Q: The target is the SPOR domain-containing protein from Comamonas aquatica: MPGKFYLNAGVYAQAANVDKAVQQLQGAKLNALRQAVSSSKGDLTRLRIGPFDTRQQAEQAAAKAKQLRIDASVFQHPRG

The starting antibody Fv, with heavy (H:) and light (L:) chains each numbered sequentially, is: VH: EVQLVQSGAEVKKPGESLRISCKGSGYTFTDYFIEWVRQMPGKGLEWMGDINPAKSRTNYSPSFQGHVTISADKSISTAYLQWSSLKASDTAMYYCARSLANVPGVMEYWGQGTLVTVSS VL: DIVMTQTPLSLPVTPGEPASISCKSSQSLLSDYTGTDVLTWYLQKPGQSPQLLIYWASNRASGVPDRFSGSGSGTDFTLKISRVEAEDVGVYYCQNADLDEPTFGQGTKLEIK

The predicted pose of the binder on its target:
């Protein structure tokens, strides 16, 4: 969603591993978003968390994800 | 504890074959990409390629395509780097590294390195 | 192919003082795959394997002291050490951690003067 904040939780090589990550995030009431990505490393699954209305909300969510050992980085979806 | 233990140093002659190994422990081997990095004497780091051990899928730097073979045996949690015919210019330190689970190409844990010396 | 240029190539520092290393890329490192900058920093201490310091431009890896910080976006990135310790000597590498063609900078040697 343009203008909203998201967490980049990276790309996973294994569907089962992204499924585990999504289950953990859902258990922490974080909205997990996945999308297929094709690359030279093969087919991967991109994982994002959001949307959030503010950067502060996204940062608080990143701290919760880190407690689950899921590193995540805040970014704002371009308005364009 | 995550560890990557590489095979010992090698001294070879040009034209000989070689396979070096990288054994992972302390984690689920098939969950992570393994990267190979060359460091020529006194030089910087060069990415050679990677493997997804779960699928035996490899990707190579154009500079190394056709010159080396990357493989893995997931039953023993081991990745390999192999030459069918070594050149003197292959003299270097070779590192394996395990990527982050969700950031392939970012190398979180590194092996101790395998020094390969190729001299005539 | 994206060229990574580090400055300076040699960085003599007095212990306790700050240090700053620049990494510039020939093209934007904002990943089409993730929407984040894929700039990574490693340290190779003398006689050792490289170790991960920072990824996604500013995200410290596990166990990395908070005196290390990364910043920047697009094509211009900086690694800062707020207070250099003797154990920080070695060669620092930036990396474009692109999924398709990762590349390294040439390295910056940090040494005690």
């Amino acid at each position: 969603m343009p203008g909203k904040f998201y967490l980049n939780a990276g790309v996973y090589a294994q569907a089962a591993n992204v499924d585990k990550a999504v289950q953990q995030l859902q258990g922490a009431k974080l909205n997990a978003l996945r999308q297929a990505v094709s690359s030279s490393k093969g087919d991967l699954t991109r994982l994002r968390i959001g949307p959030f209305d503010t950067r502060q909300q996204a940062e608080q969510a990143a701290a919760k994800a880190k407690q689950l050992r899921i590193d995540a980085s805040v970014f704002q979806h371009p308005r364009g | 504890e995550v560890q990557l233990v590489q095979s010992g140093a090698e001294v070879k002659k040009p034209g000989e074959s070689l396979r070096i190994s990288c054994k992972g422990s302390g984690y689920t081997f098939t969950d992570y990409f393994i990267e190979w990095v060359r460091q020529m004497p006194g030089k910087g780091l060069e990415w050679m390629g990677d493997i997804n051990p779960a699928k035996s899928r490899t990707n190579y730097s154009p500079s190394f395509q056709g010159h080396v073979t990357i493989s893995a045996d997931k039953s023993i949690s081991t990745a390999y780097l192999q030459w069918s015919s070594l050149k003197a210019s292959d003299t270097a330190m070779y590192y394996c590294a395990r990527s982050l689970a969700n950031v392939p190409g970012v190398m979180e844990y590194w092996g101790q390195g395998t020094l390969v010396t190729v001299s005539s | 192919d994206i060229v990574m240029t580090q400055t300076p190539l040699s960085l003599p520092v007095t212990p306790g003082e700050p240090a700053s290393i620049s990494c510039k890329s020939s093209q934007s490192l904002l990943s089409d795959y993730t929407g984040t900058d894929v700039l990574t920093w490693y340290l190779q201490k003398p006689g050792q394997s490289p170790q991960l310091l920072i990824y996604w431009a500013s995200n410290r890896a596990s166990g990395v002291p908070d005196r290390f910080s990364g910043s920047g976006s697009g094509t211009d990135f900086t690694l800062k050490i707020s207070r250099v310790e003797a154990e920080d000597v070695g060669v620092y590498y930036c990396q474009n951690a692109d999924l398709d063609e990762p590349t390294f900078g040439q390295g910056t040697k940090l040494e005690i003067k």

A: All structures and binding outcomes here are computational estimates, and none has been measured.

Q: Does Y to L at position L:33, in CDR-L1, hurt or help binding?

A: Neither, by prediction. Tyrosine lies against target V37 and S39, and leucine against V11 and V37. Both hydrogen-bond to target R46 through their backbone, so the ring appears dispensable. The starting design remains the template, the best so far.

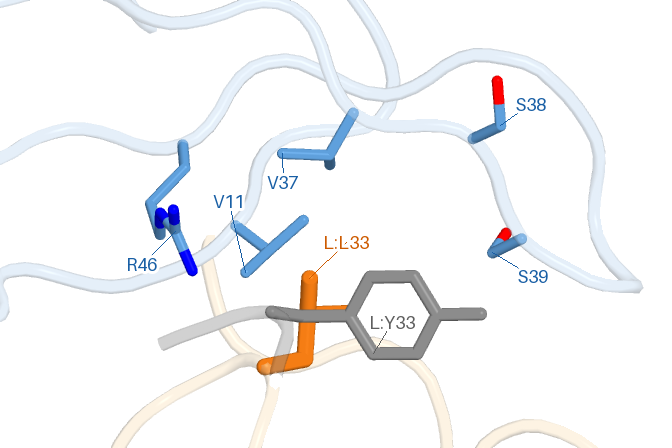
Y to L at L:33 near target V11, V37, S39 and R46, with the old side chain gray, the new one orange and target residues blue. Only one of the repeated predictions is pictured each time, with dashes for its possible hydrogen bonds; the discussion ignores those that don't recur across predictions.

Q: Does L to I at position L:99, in CDR-L3, strengthen or weaken the complex?

A: It is predicted to do neither. Isoleucine keeps leucine's contacts with target K41 and L44 and adds V11. Either hydrophobic shape seems to fit, and the template keeps leucine.

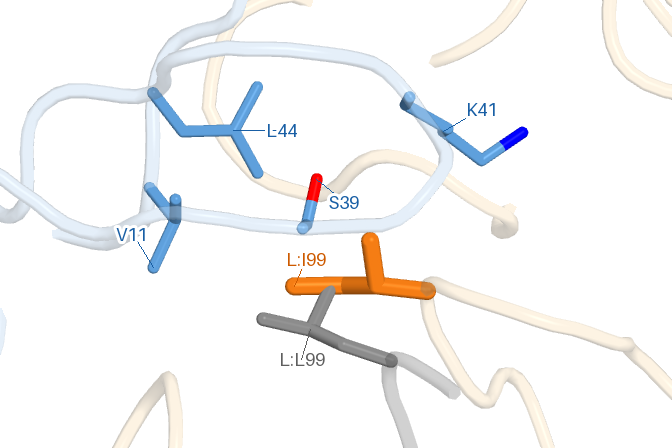
L to I at L:99, with target V11, S39, K41 and L44.

Q: Would you expect T to L at position H:30, in CDR-H1, to help engage the target?

A: No, predicted engagement is unaffected. Both residues hydrogen-bond to target Q14 through the backbone, and the larger side chain finds nothing new to touch. Threonine stays.

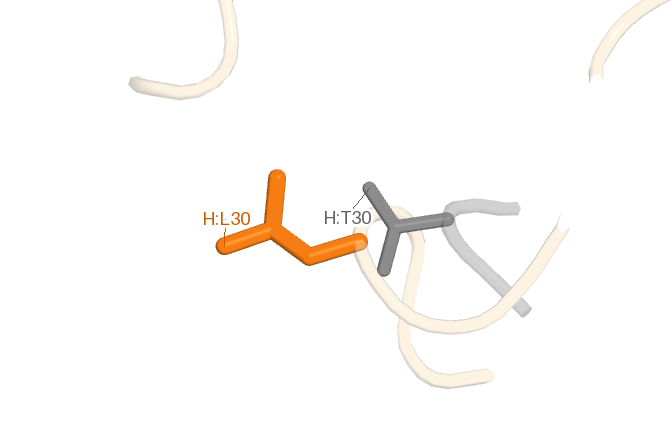
T to L at H:30, with no target residue near enough to draw.

Q: Is the mutant with T to K at position H:30 predicted to be the better binder?

A: No, it is predicted to be comparable and is not kept. The backbone bond to target Q14 persists, while neighboring H:D31 shifts from target N17 to Q14. Side-chain identity seems to matter little at H:30.

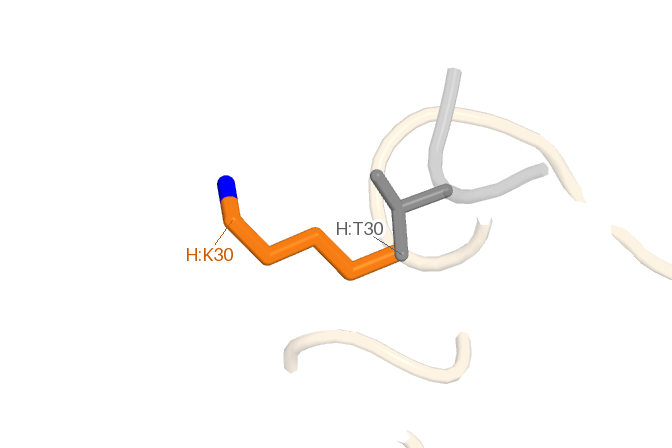
T to K at H:30, with no target residue within drawing range.

Q: Is it true that N to I at position L:59, in CDR-L2, leaves binding unaffected?

A: No, predicted binding rises, and this mutant becomes the template. Asparagine grazes target D71, while isoleucine grazes both D71 and A72. Elsewhere, H:N52 loses its hydrogen bond to target Q14. A nonpolar group may suit this edge, but such faint contacts do not fully explain the gain.

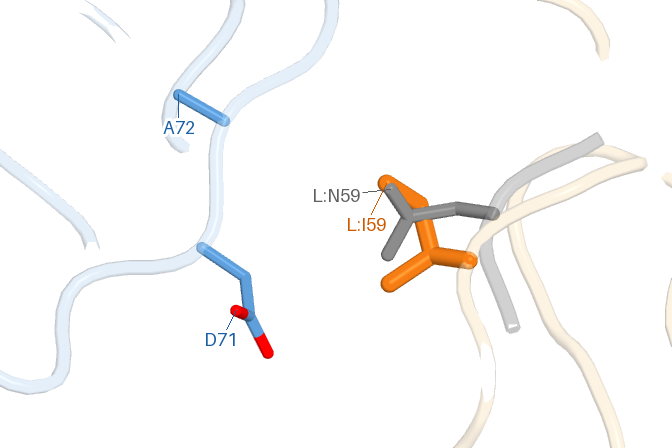
N to I at L:59, beside target D71 and A72.

Q: Would D to N at position H:31, in CDR-H1, let the mutant outcompete the template?

A: Plausibly not, as the predictions are evenly matched. Aspartate already hydrogen-bonds to target N17, and asparagine adds a backbone bond and closer contact there. However, L:T34 loses its backbone bond to target R48, and L:T36 loses its packing against N8 and F75. The template is unchanged.

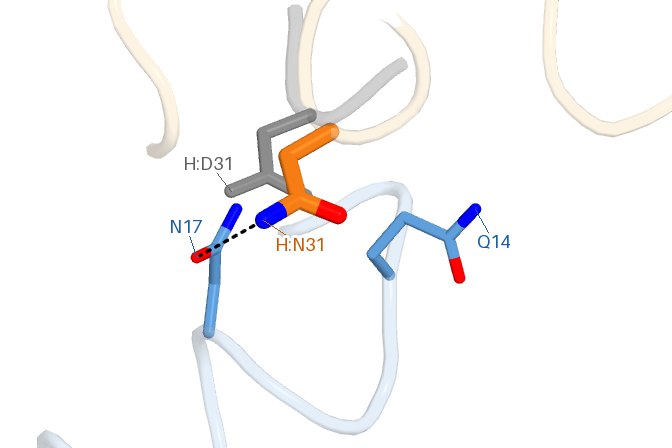
D to N at H:31, with target Q14 and N17.

Q: Does R to K at position H:57, in CDR-H2, hurt or help?

A: Neither, in the model. Arginine rests against target G42, whereas lysine contacts K41 and hydrogen-bonds to the backbone of S40. Both long, positive side chains seem to suit this loop. Arginine stays.

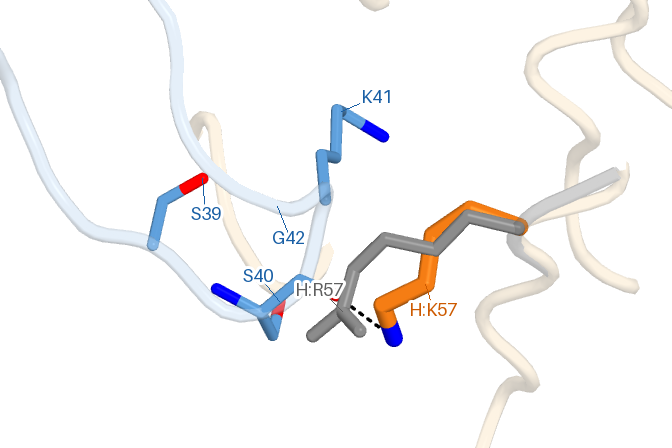
R to K at H:57, along target S39 through G42.

Q: Does G to N at position L:35, in CDR-L1, strengthen or weaken the complex?

A: It is predicted to strengthen it and joins the template. Glycine only brushes target R48 and F75, while asparagine hydrogen-bonds to R48 and lies against F75. Its amide probably serves both well enough to outweigh the loss of L:T34's backbone bond to R48 and L:T36's packing against N8 and F75.

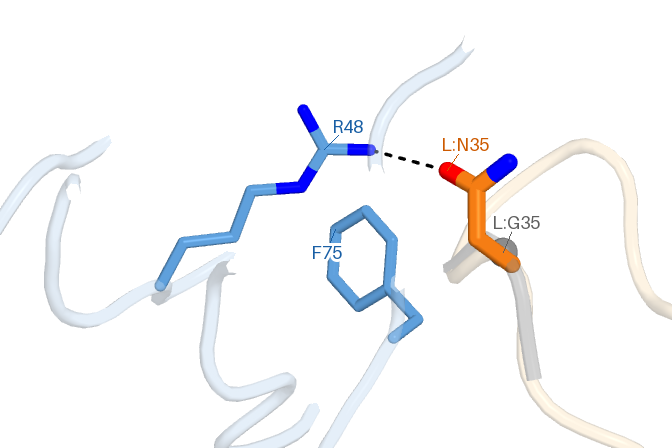
G to N at L:35, with target R48 and F75.

Q: On this template, would you expect D to N at position H:31 to help?

A: No, predicted engagement is again about the same. Aspartate now simply touches target N17, and asparagine adds backbone and side-chain hydrogen bonds to it. These may merely replace bonds to water, so they need not bring a gain. Aspartate stays.

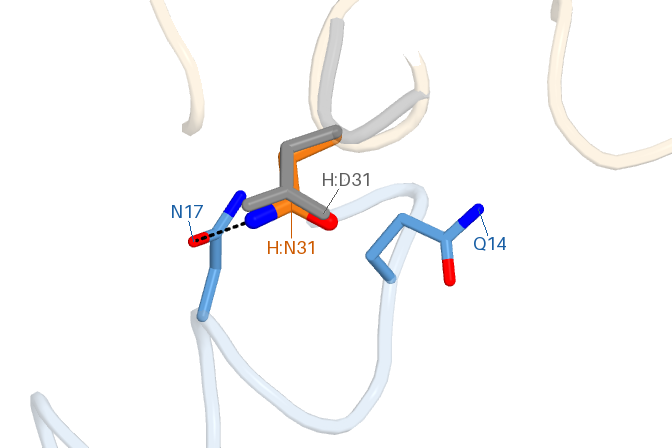
D to N at H:31, beside target Q14 and N17.

Q: Is the mutant with D to W at position H:50, in CDR-H2, predicted to bind better?

A: No, it is predicted to be far worse and is dropped. Aspartate forms a salt bridge with target K41, while tryptophan only presses against S40 and K41. H:F33 loses target L44, and H:R57 loses K41 and G42. A new salt bridge from H:E35 to K41 and a bond from L:Y33 to the target S38 backbone do not compensate. Lost charge and added bulk probably both contribute.

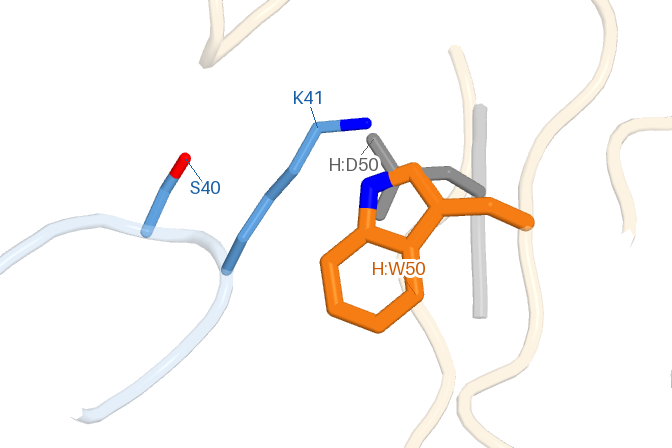
D to W at H:50, with target S40 and K41.

Q: Is it true that D to F at position L:100, in CDR-L3, leaves binding unaffected?

A: No, predicted binding drops, so aspartate stays. It hydrogen-bonds to both the backbone and side chain of target S40, which phenylalanine cannot do and hardly reaches. H:N59 also loses target S40, L:Y33 loses S39, and L:L99 loses its backbone bond to K41. This loop seems to need a polar partner.

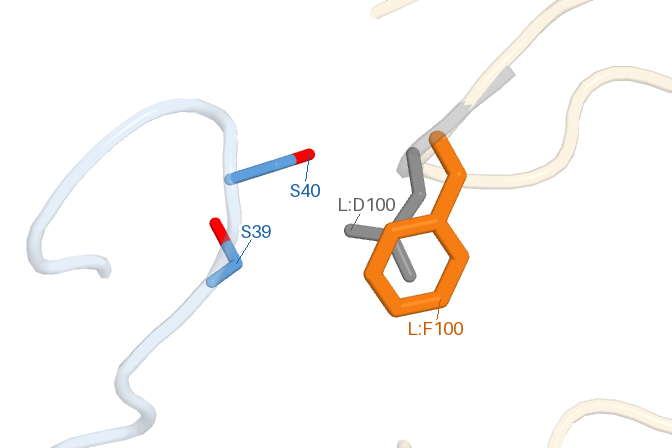
D to F at L:100, near target S39 and S40.

Q: Would V to P at position H:103, in CDR-H3, outcompete the template?

A: No, it is predicted to lose by a wide margin and is discarded. Both residues only skim target V11, but neighboring H:N102 loses its backbone-to-backbone bond with V11. H:N102 gains other bonds to V11 and Y12, and H:A101 reaches target N17, while H:F33 loses L44 and L:Y33 loses S39. Proline's rigid ring plausibly distorts the loop's pairing with the target strand.

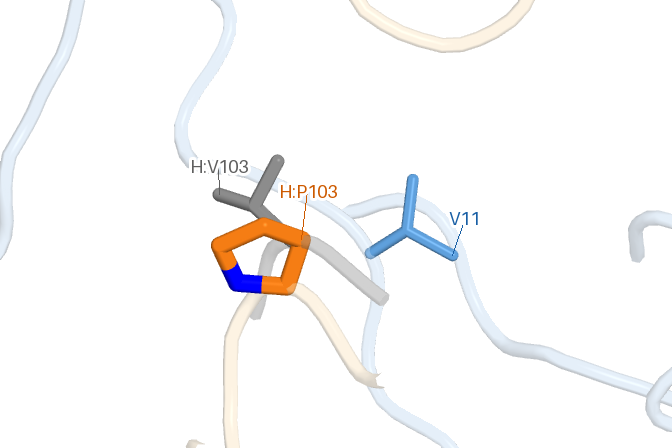
V to P at H:103, next to target V11.

Q: Does I to P at position L:59 hurt or help?

A: It is predicted to hurt, so isoleucine stays. In this template isoleucine sits against target D71, whereas proline makes no lasting contact. Being nonpolar is apparently not enough, and reach or backbone freedom may also matter.

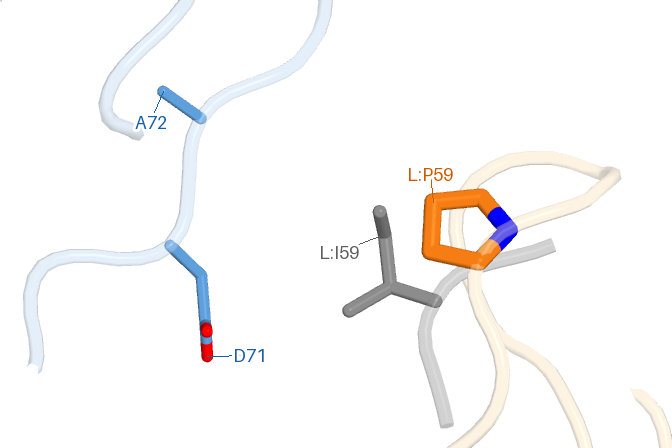
I to P at L:59, with target D71 and A72.

Q: Does A to S at position H:54, in CDR-H2, strengthen or weaken the complex?

A: Neither, by prediction. Serine turns alanine's faint contact with target Q14 into a hydrogen bond, which perhaps only repays the cost of displacing water. The template keeps alanine.

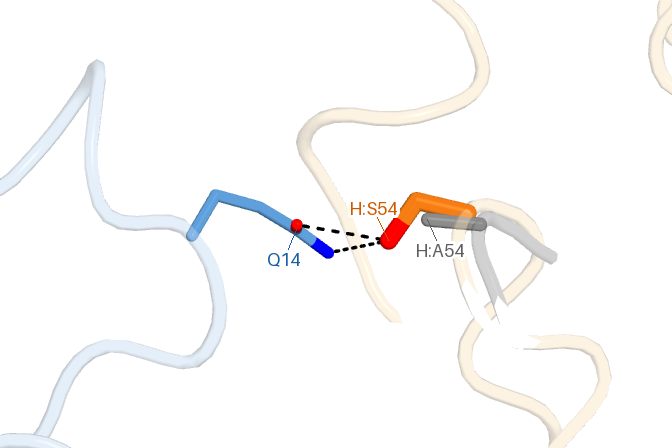
A to S at H:54, beside target Q14.

Q: Would you expect F to Y at position H:33, in CDR-H1, to help engagement?

A: No, it is predicted to hinder it, and phenylalanine stays. That ring nestles among target A13, K41 and L44. Tyrosine keeps the first two and hydrogen-bonds to the K41 backbone but loses L44, while H:P104 gains target V11. The hydroxyl may pull the ring off its hydrophobic seat.

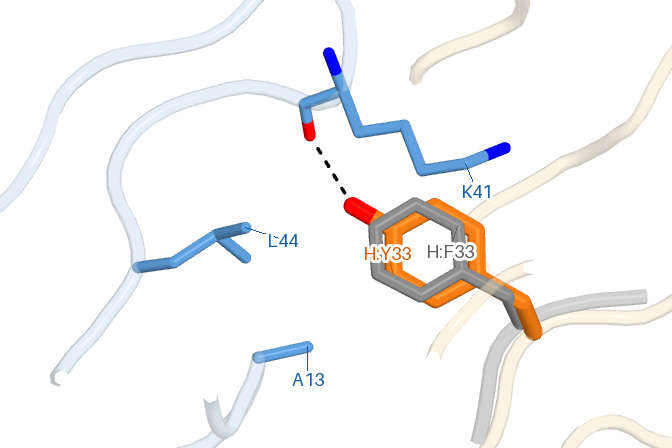
F to Y at H:33, among target A13, K41 and L44.

Q: Is the mutant with V to A at position H:103 predicted to bind better?

A: Yes, it is predicted better and becomes the template. Like valine, alanine only skims target V11. H:A101 gains target Y12 and H:D31 gains Q14, while H:N102 loses G10 and L:W56 loses N8 and S73. These exchanges give no clear explanation, though a small residue without proline's constraint may let the loop settle.

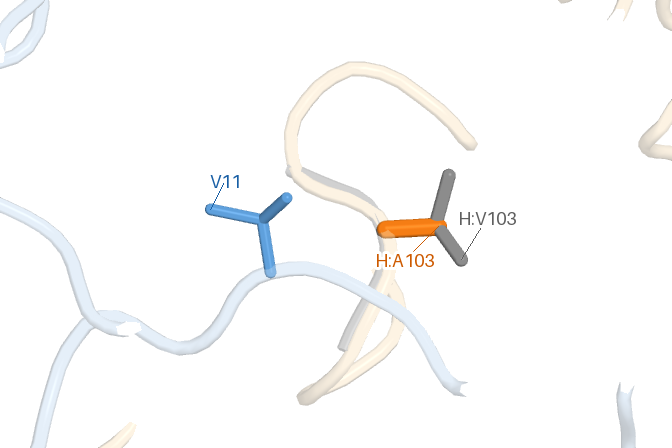
V to A at H:103, near target V11.

Q: Which design is best overall?

A: The one combining N to I at L:59, G to N at L:35 and V to A at H:103. It has a confidently modelled interface and is predicted to bind far better than the start: VH: EVQLVQSGAEVKKPGESLRISCKGSGYTFTDYFIEWVRQMPGKGLEWMGDINPAKSRTNYSPSFQGHVTISADKSISTAYLQWSSLKASDTAMYYCARSLANAPGVMEYWGQGTLVTVSS VL: DIVMTQTPLSLPVTPGEPASISCKSSQSLLSDYTNTDVLTWYLQKPGQSPQLLIYWASIRASGVPDRFSGSGSGTDFTLKISRVEAEDVGVYYCQNADLDEPTFGQGTKLEIK

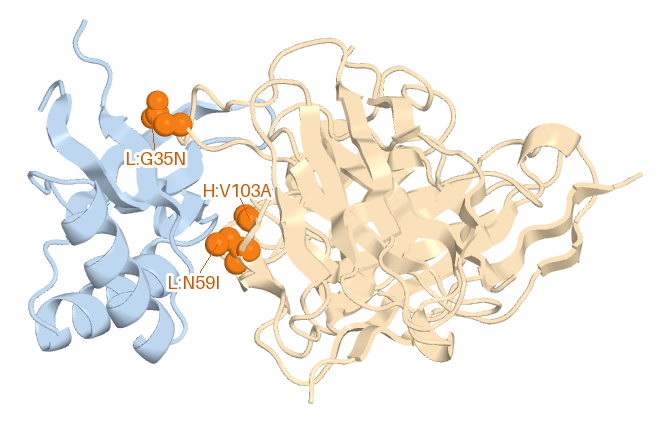
The final complex, with the target pale blue, the binder pale orange and side chains that differ from the start as orange spheres.

Q: What does this target want from a binder?

A: Around target S40, K41 and L44, the predictions favor an acid at H:50 for K41, a hydrogen-bonding side chain at L:100 for S40, phenylalanine at H:33, and leucine or isoleucine at L:99. Along target A9 to Y12, they favor preserving H:N102's backbone pairing, with a small alanine beside it at H:103.

On the light-chain side, they favor asparagine at L:35 for target R48 and F75, and isoleucine at L:59 by D71. L:Y55 and L:W56 also contact D71 throughout the starting and final models, though neither is varied.

The predictions are indifferent to the substitutions at H:30, H:31, H:54, H:57 and L:33, even when hydrogen bonds are added. They disfavor aromatic replacements for the aspartates at H:50 and L:100, a hydroxyl on the H:33 ring, and proline at H:103 or L:59.